# Substitutions in an antibody against a bS18 N-acetyltransferase

The target is [ribosomal protein bS18]-alanine N-acetyltransferase from Eubacteriales.

Target sequence: MTACEIRLMKEEDVPQVAAIEREAISPPWSEQSFLESLVLPHTLFLVAETEGEISGYCCCYRSLEEGEITNVAVRRKLRGRGIGEALLRELFRIGASEGIEAYTLEVRVSNETAIRLYGKLGFESAGIRKNFYEKPREDACIMWKR

Starting antibody Fv, with VH and VL each numbered sequentially: VH: QVQLQESGPGLVKPSETLSLTCTVSGFSGFIRNIHWVRQAPGKGLEWLGVIRINGITDYNTPFTSRLTISVDTSKNQFSLKLSSVTAADTAVYYCARFSYISLDHWGQGTLVTVSS VL: EIVLTQSPDFQSVTPKEKVTITCRASQSVNKVLHWYQQKPDQSPKLLIKHASELQSGIPSRFSGSGSGTDFTLTINSLEAEDAATYYCQQMWYKPPTFGQGTKLEIK

Here is the predicted structure of the unmutated complex.
Amino acid sequence: MTACEIRLMKEEDVPQVAAIEREAISPPWSEQSFLESLVLPHTLFLVAETEGEISGYCCCYRSLEEGEITNVAVRRKLRGRGIGEALLRELFRIGASEGIEAYTLEVRVSNETAIRLYGKLGFESAGIRKNFYEKPREDACIMWKR
Amino acid sequence: QVQLQESGPGLVKPSETLSLTCTVSGFSGFIRNIHWVRQAPGKGLEWLGVIRINGITDYNTPFTSRLTISVDTSKNQFSLKLSSVTAADTAVYYCARFSYISLDHWGQGTLVTVSS
Amino acid sequence: EIVLTQSPDFQSVTPKEKVTITCRASQSVNKVLHWYQQKPDQSPKLLIKHASELQSGIPSRFSGSGSGTDFTLTINSLEAEDAATYYCQQMWYKPPTFGQGTKLEIK
């Protein structure tokens, strides 16, 4: 059973985070984009560290009492172990202590695994955005959790 | 409490550019989801567009060639420019905050009349 | 784009009566349908969000119901201050669209 530690992202994590982003997200953020965002006063970026290595991350931007989750990704070979759920539950715990009352995200309509996870965590469908994603082109489902 | 206030010239000549500002106050931090809606005299509400997270804009299809929505984050100010106006663009223009799932705070609106 | 058709366009009403306004969407908007009140010379005010959730600060005489294509705003015991125009709005699809409005007057 693999234990993971969820903690705030550090600048030194960014190379591993960007590598996970490149394998999981299209189009991926650059290392520079992560570095620039990490220092903003309203970001809440977390990593999952498993056996000394970064196994996943999530990124959230705060606007007043709301959090926008822009990225949730787990290293391909480590998926299916509850790491994504652990990241998000810790995000919600920290966010609540900082006054975040609701969260929103976008997800590919074909990503049934992610949509089921988000539903388990209290997200509900709130809209459809046609052709939101590229490579491949796909609609997004907009979801909100309160 | 969040407050929104539209401002700009009340009269604009045909073929010129309508230019408005929405100033947001009553909170600390940044609002990234501001919508613009207009209402012609005696008519219903018409959505114009939104500026979203990271400055991304989305415009209602009839306006894509004439509309620009922008933000100056240092001033918490949002701007709307509508070019090549005609009398059909005479309306009260509103800015509104998107929160959770809906537009929960609206400015008072500003009337813009397009007239020679 | 999604057309929202309200009924009636206009209604003259007596205080204390129950008032029902309907909104029909040209295709399903799930529950992402909101209701706004607009009094003369004022901006719209959010009453009901997400079909049935009462906005903070709105009197409990206002309620909303429905999902998919058919939605209802109800005022249970109308007050004189409720004379206004009421709009439904969907935000499930882009662009967000509004109904044509329902004007309520006090008789």

All structures and outcomes here are computed rather than measured, so real binding may differ.

## Round 1

Problem: The starting design is the first reference. Is the variant with I to F at VH position 53, in CDR-H2, predicted to bind more strongly?

Solution: No, it is predicted to bind far more weakly. VH I53 rests against target E68, whereas phenylalanine finds no steady partner. The antibody shifts, separating VH I31 from target L64 and breaking the backbone hydrogen bond from VL W92 to target R129. The rigid ring is probably too bulky here, and isoleucine stays.

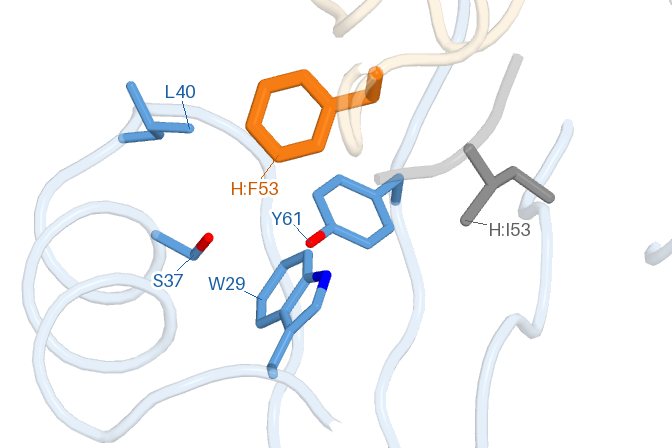
I to F at VH position 53, with the old binder laid onto the new pose, the old side chain gray, the new one orange, and target W29, S37, L40 and Y61 blue. The close-ups each come from a single predicted structure, whose polar contacts are dashed; a bond that most other predictions lack is treated as absent in the text.

## Round 2

Problem: Is I to G at VH position 101, in CDR-H3, predicted to strengthen or weaken binding?

Solution: It is predicted to weaken binding greatly and is discarded. VH I101 packs against target A126, but with glycine the antibody cannot be placed reliably. Removing the side chain likely costs both a hydrophobic contact and some of the loop's rigidity.

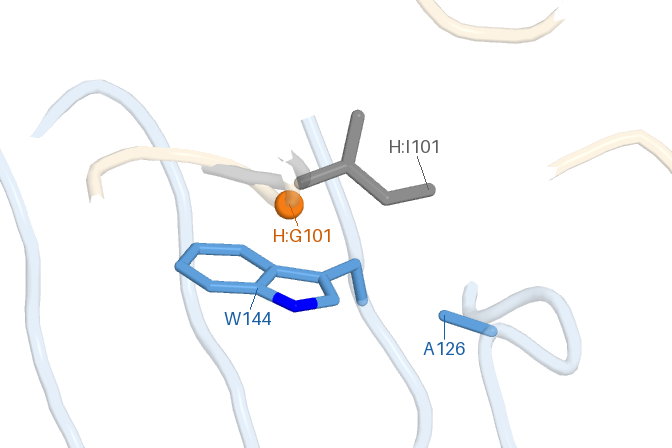
I to G at VH position 101, laid onto the earlier pose, with target A126 and W144.

## Round 3

Problem: Identify the expected impact of Y to L at VH position 100, in CDR-H3, on binding strength.

Solution: Predicted binding strength decreases sharply, so tyrosine stays. VH Y100 lies against target W144 and R146, while its backbone hydrogen-bonds to target E66 and W144. The leucine variant has no dependable binding pose. A flat aromatic ring suits tryptophan and arginine neighbours, and a shorter, branched chain presumably cannot stand in for it.

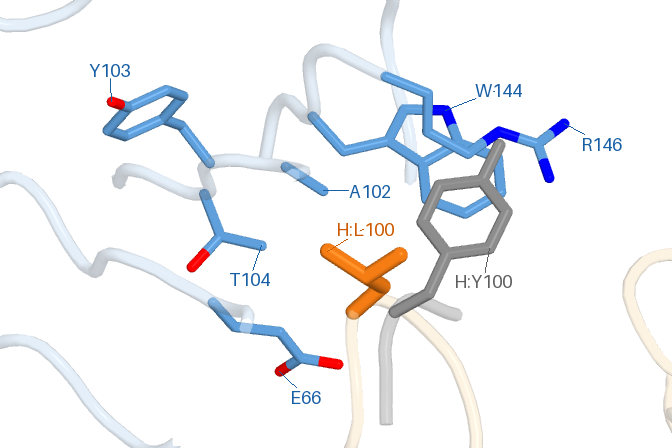
Y to L at VH position 100, with target E66, T104, W144 and R146.

## Round 4

Problem: Is I to L at VH position 53 better, worse or the same as the reference for predicted binding?

Solution: Better, and this variant becomes the reference. Where isoleucine touches target E68, leucine meets target H42. VH R32 also gains packing against target S63 and a salt bridge with target E66. The two side chains are equal in size, so different branching may let the neighbouring loop settle more favorably.

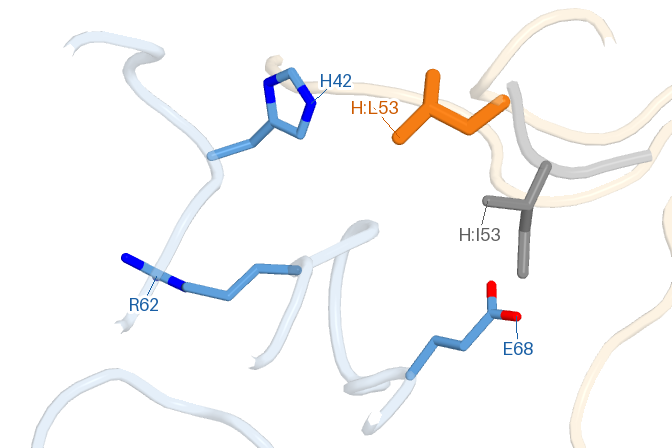
I to L at VH position 53, with target H42, R62 and E68.

## Round 5

Problem: True or false: N to H at VH position 54, in CDR-H2, would boost predicted affinity.

Solution: True, predicted affinity goes up, and the substitution joins the reference. Asparagine has no lasting contact, while histidine packs against target W29 and Y61 and hydrogen-bonds to the latter. Offering a ring to these aromatic residues plausibly helps. Other contacts change too: CDR-H1 gains contacts with target L40, S63 and L64, while the losses include a salt bridge between VH R52 and target E68.

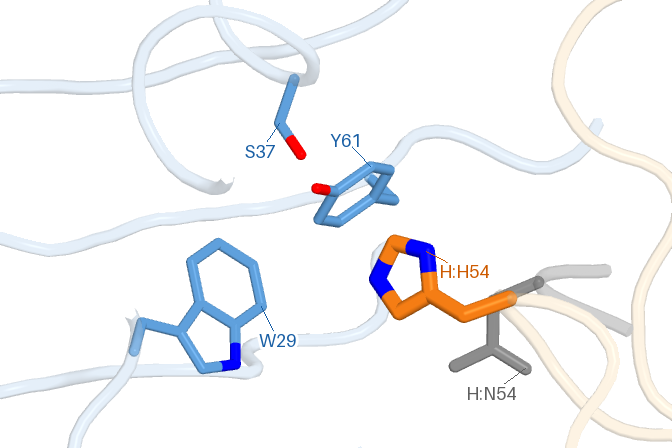
N to H at VH position 54, with target W29, S37 and Y61.

## Round 6

Problem: Suppose we change Y to A at VL position 93, in CDR-L3. Would that be an upgrade for predicted binding?

Solution: No, a large predicted downgrade, so the reference stands. Tyrosine packs against target I128, which alanine hardly reaches. VH H54 also loses its hydrogen bond to target Y61, although VH Y100 regains a backbone bond to target W144. The hydrophobic target I128 seems to need a large side chain covering it.

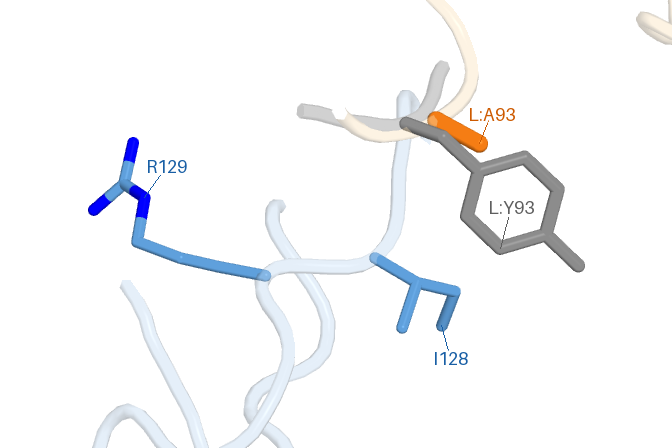
Y to A at VL position 93, with target I128 and R129.

## Round 7

Problem: Is the variant with K to E at VL position 94, in CDR-L3, predicted to bind more strongly?

Solution: Yes, it is predicted to bind more strongly and becomes the reference. Lysine only grazes target I128 and R129, whereas glutamate packs against that arginine and forms a salt bridge. CDR-H1 also rearranges its contacts around target S63 and L64. Removing a positive charge beside an arginine may be what helps, though this round alone cannot separate that from adding the bridge.

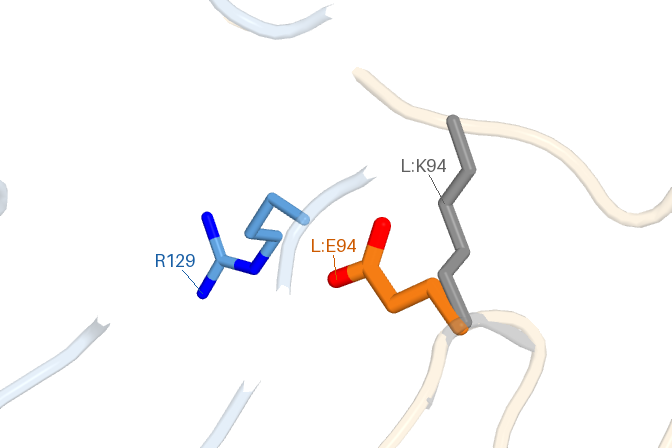
K to E at VL position 94, with target R129.

## Round 8

Problem: Is N to R at VH position 33, in CDR-H1, predicted to strengthen or weaken binding?

Solution: It is predicted to weaken binding and is dropped. Asparagine has no stable partner, while arginine forms salt bridges with target E68 and E106. VH R52 and Y100 gain contacts too, but VH F30, I31 and R32 lose contacts with target S63 and L64. Accommodating the long side chain apparently costs more than the charge pairs return.

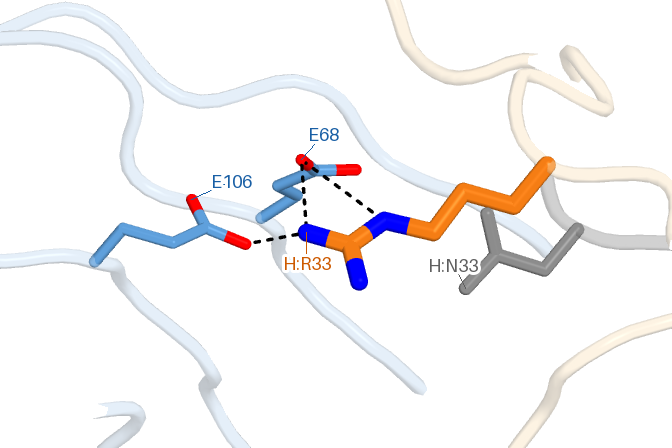
N to R at VH position 33, with target E68 and E106.

## Round 9

Problem: Identify the expected impact of H to F at VH position 54 on binding strength.

Solution: Predicted binding strength is essentially unaffected, and histidine stays. Both rings lie against target W29 and Y61, and phenylalanine also reaches target T70. Since phenylalanine has no polar side-chain atoms, ring packing seems to matter more here than hydrogen bonding.

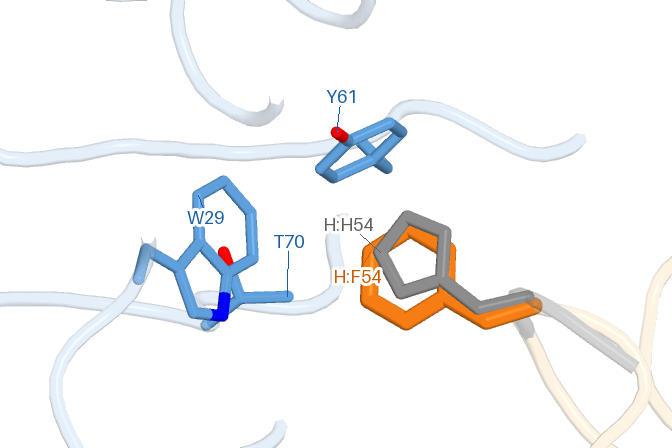
H to F at VH position 54, with target W29, Y61 and T70.

## Round 10

Problem: Is E to S at VL position 94 better, worse or the same as the reference for predicted binding?

Solution: About the same, so glutamate remains. Serine gives up the packing and salt bridge with target R129 and merely brushes target I128, while VH R32 loses contact with target W144. The bridge thus looks dispensable, suggesting that the gain in round 7 comes mainly from removing lysine.

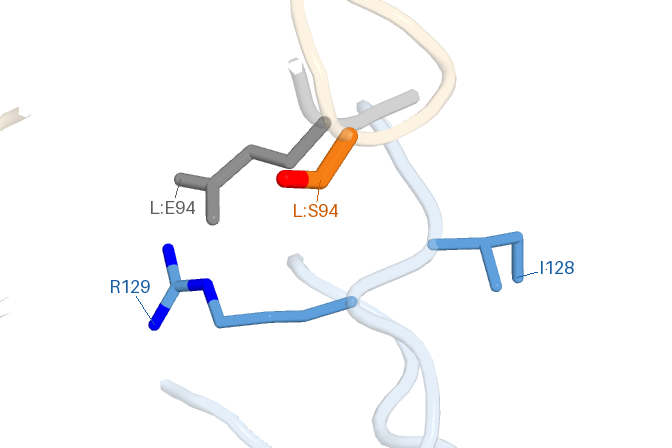
E to S at VL position 94, with target I128 and R129.

## Round 11

Problem: True or false: F to L at VH position 98, in CDR-H3, would boost predicted affinity.

Solution: False; predicted affinity stays about level, and phenylalanine is kept. Its ring packs against target W144, whereas leucine only skims target E66. VH I101 switches from target A126 to W144, which may compensate by keeping the tryptophan covered.

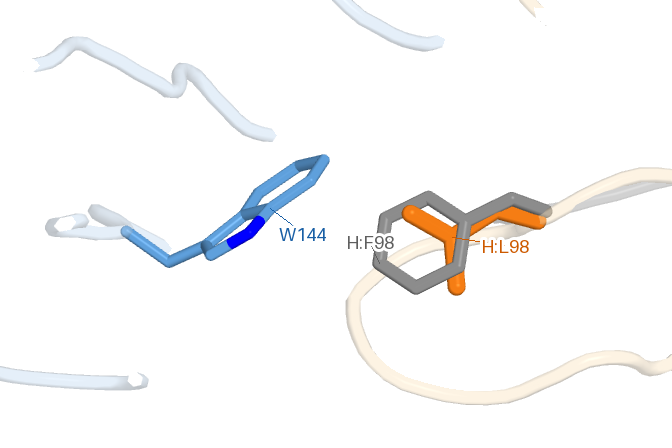
F to L at VH position 98, with target W144.

## Round 12

Problem: Suppose we change W to S at VL position 92, in CDR-L3. Would that be an upgrade for predicted binding?

Solution: No, a predicted downgrade, so tryptophan stays. It lies along the target strand from S125 to I128, and serine retains only the backbone-to-backbone hydrogen bond with target I128. CDR-H1 also loses contacts with target S63 and L64. The small residues of this strand likely leave a flat surface that suits a broad ring.

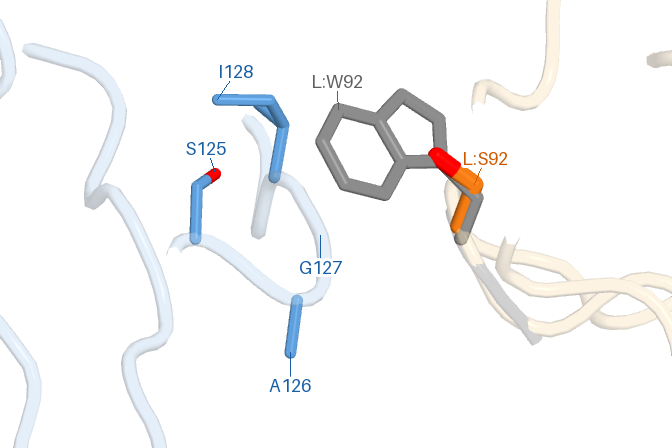
W to S at VL position 92, with target S125, A126, G127 and I128.

## Round 13

Problem: Is the variant with S to L at VH position 28, in CDR-H1, predicted to bind more strongly?

Solution: No, predicted binding is comparable, and the reference is unchanged. Serine and leucine both make only glancing contact with target L64, and the variant loses the packing of VH F30 against target S63. This position probably sits too near the edge for extra hydrophobic bulk to become buried.

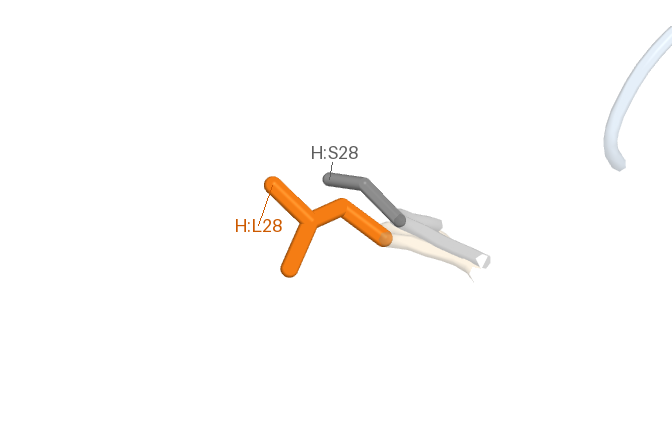
S to L at VH position 28, with no target residue near enough to draw.

## Round 14

Problem: Is S to K at VH position 99, in CDR-H3, predicted to strengthen or weaken binding?

Solution: Neither; predicted binding stays about the same, and serine remains. Serine hydrogen-bonds to target E66, while lysine instead lies against target E65 and forms a salt bridge with it. One polar contact replaces another, apparently an even trade.

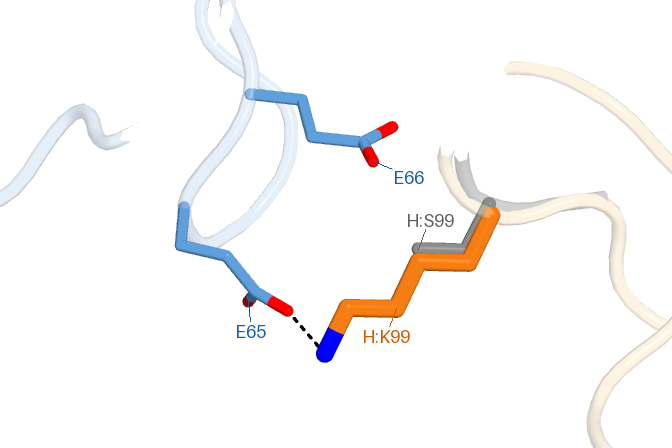
S to K at VH position 99, with target E65 and E66.

## Round 15

Problem: Identify the expected impact of V to W at VL position 32, in CDR-L1, on binding strength.

Solution: Predicted binding strength decreases, so valine is retained. Valine touches only target A126, whereas tryptophan spreads over target E124, S125 and A126 and hydrogen-bonds to the backbone of that serine. However, VH I101 loses its contact with target A126. The large ring may gain its contacts by crowding out a useful neighbour.

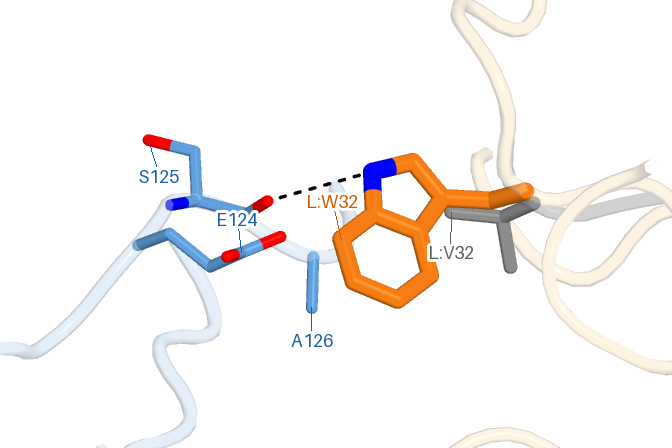
V to W at VL position 32, with target E124, S125 and A126.

## Round 16

Problem: Is S to D at VH position 28 better, worse or the same as the reference for predicted binding?

Solution: About the same, so the reference stands. Serine scarcely meets target L64, while aspartate forms a backbone hydrogen bond with it and a salt bridge with target R62. VH F27 and F30 find new partners, but VH F30, I31 and R32 lose contacts with target S63 and L64. The gains and losses seem to cancel.

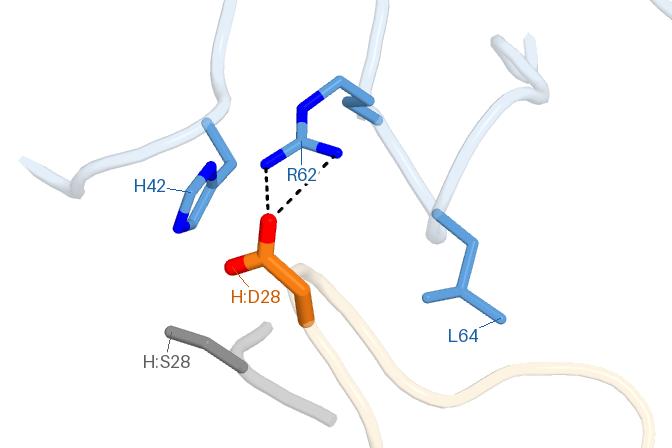
S to D at VH position 28, with target H42, R62 and L64.

## What the target wants from a binder

The best design is the reference from round 7, predicted to bind far better than the start. It carries I to L at VH position 53, N to H at VH position 54 and K to E at VL position 94.

Final sequence: VH: QVQLQESGPGLVKPSETLSLTCTVSGFSGFIRNIHWVRQAPGKGLEWLGVIRLHGITDYNTPFTSRLTISVDTSKNQFSLKLSSVTAADTAVYYCARFSYISLDHWGQGTLVTVSS VL: EIVLTQSPDFQSVTPKEKVTITCRASQSVNKVLHWYQQKPDQSPKLLIKHASELQSGIPSRFSGSGSGTDFTLTINSLEAEDAATYYCQQMWYEPPTFGQGTKLEIK

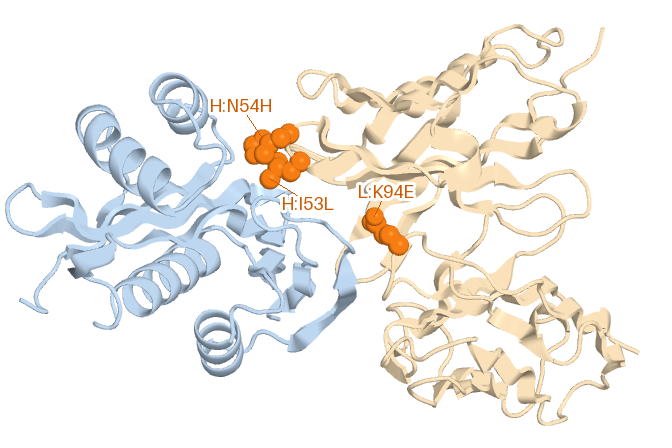
The final complex, with the target pale blue, the binder pale orange and side chains that differ from the start as orange spheres.

The predictions favor large aromatic side chains at three positions: VH Y100 against target W144 and R146, VL W92 along target S125 to I128, and VL Y93 on target I128. Beside them, the aliphatic VH I101 and VL V32 share target A126.

In CDR-H2, they favor leucine at VH position 53, which in the final design rests on target Y61 and E68, and a histidine or phenylalanine ring at VH position 54 against target W29 and Y61. Near target R129, VL position 94 does better with glutamate or serine than with lysine. CDR-H1 holds target S63 and L64, with VH R32 pairing with target E66 and E68. VH positions 28, 98 and 99 tolerate the substitutions tried.

The predictions argue against shrinking VH Y100, VH I101, VL W92 or VL Y93. They also argue against bulky replacements at VH positions 33 and 53 or VL position 32, even when the larger side chain makes new contacts of its own.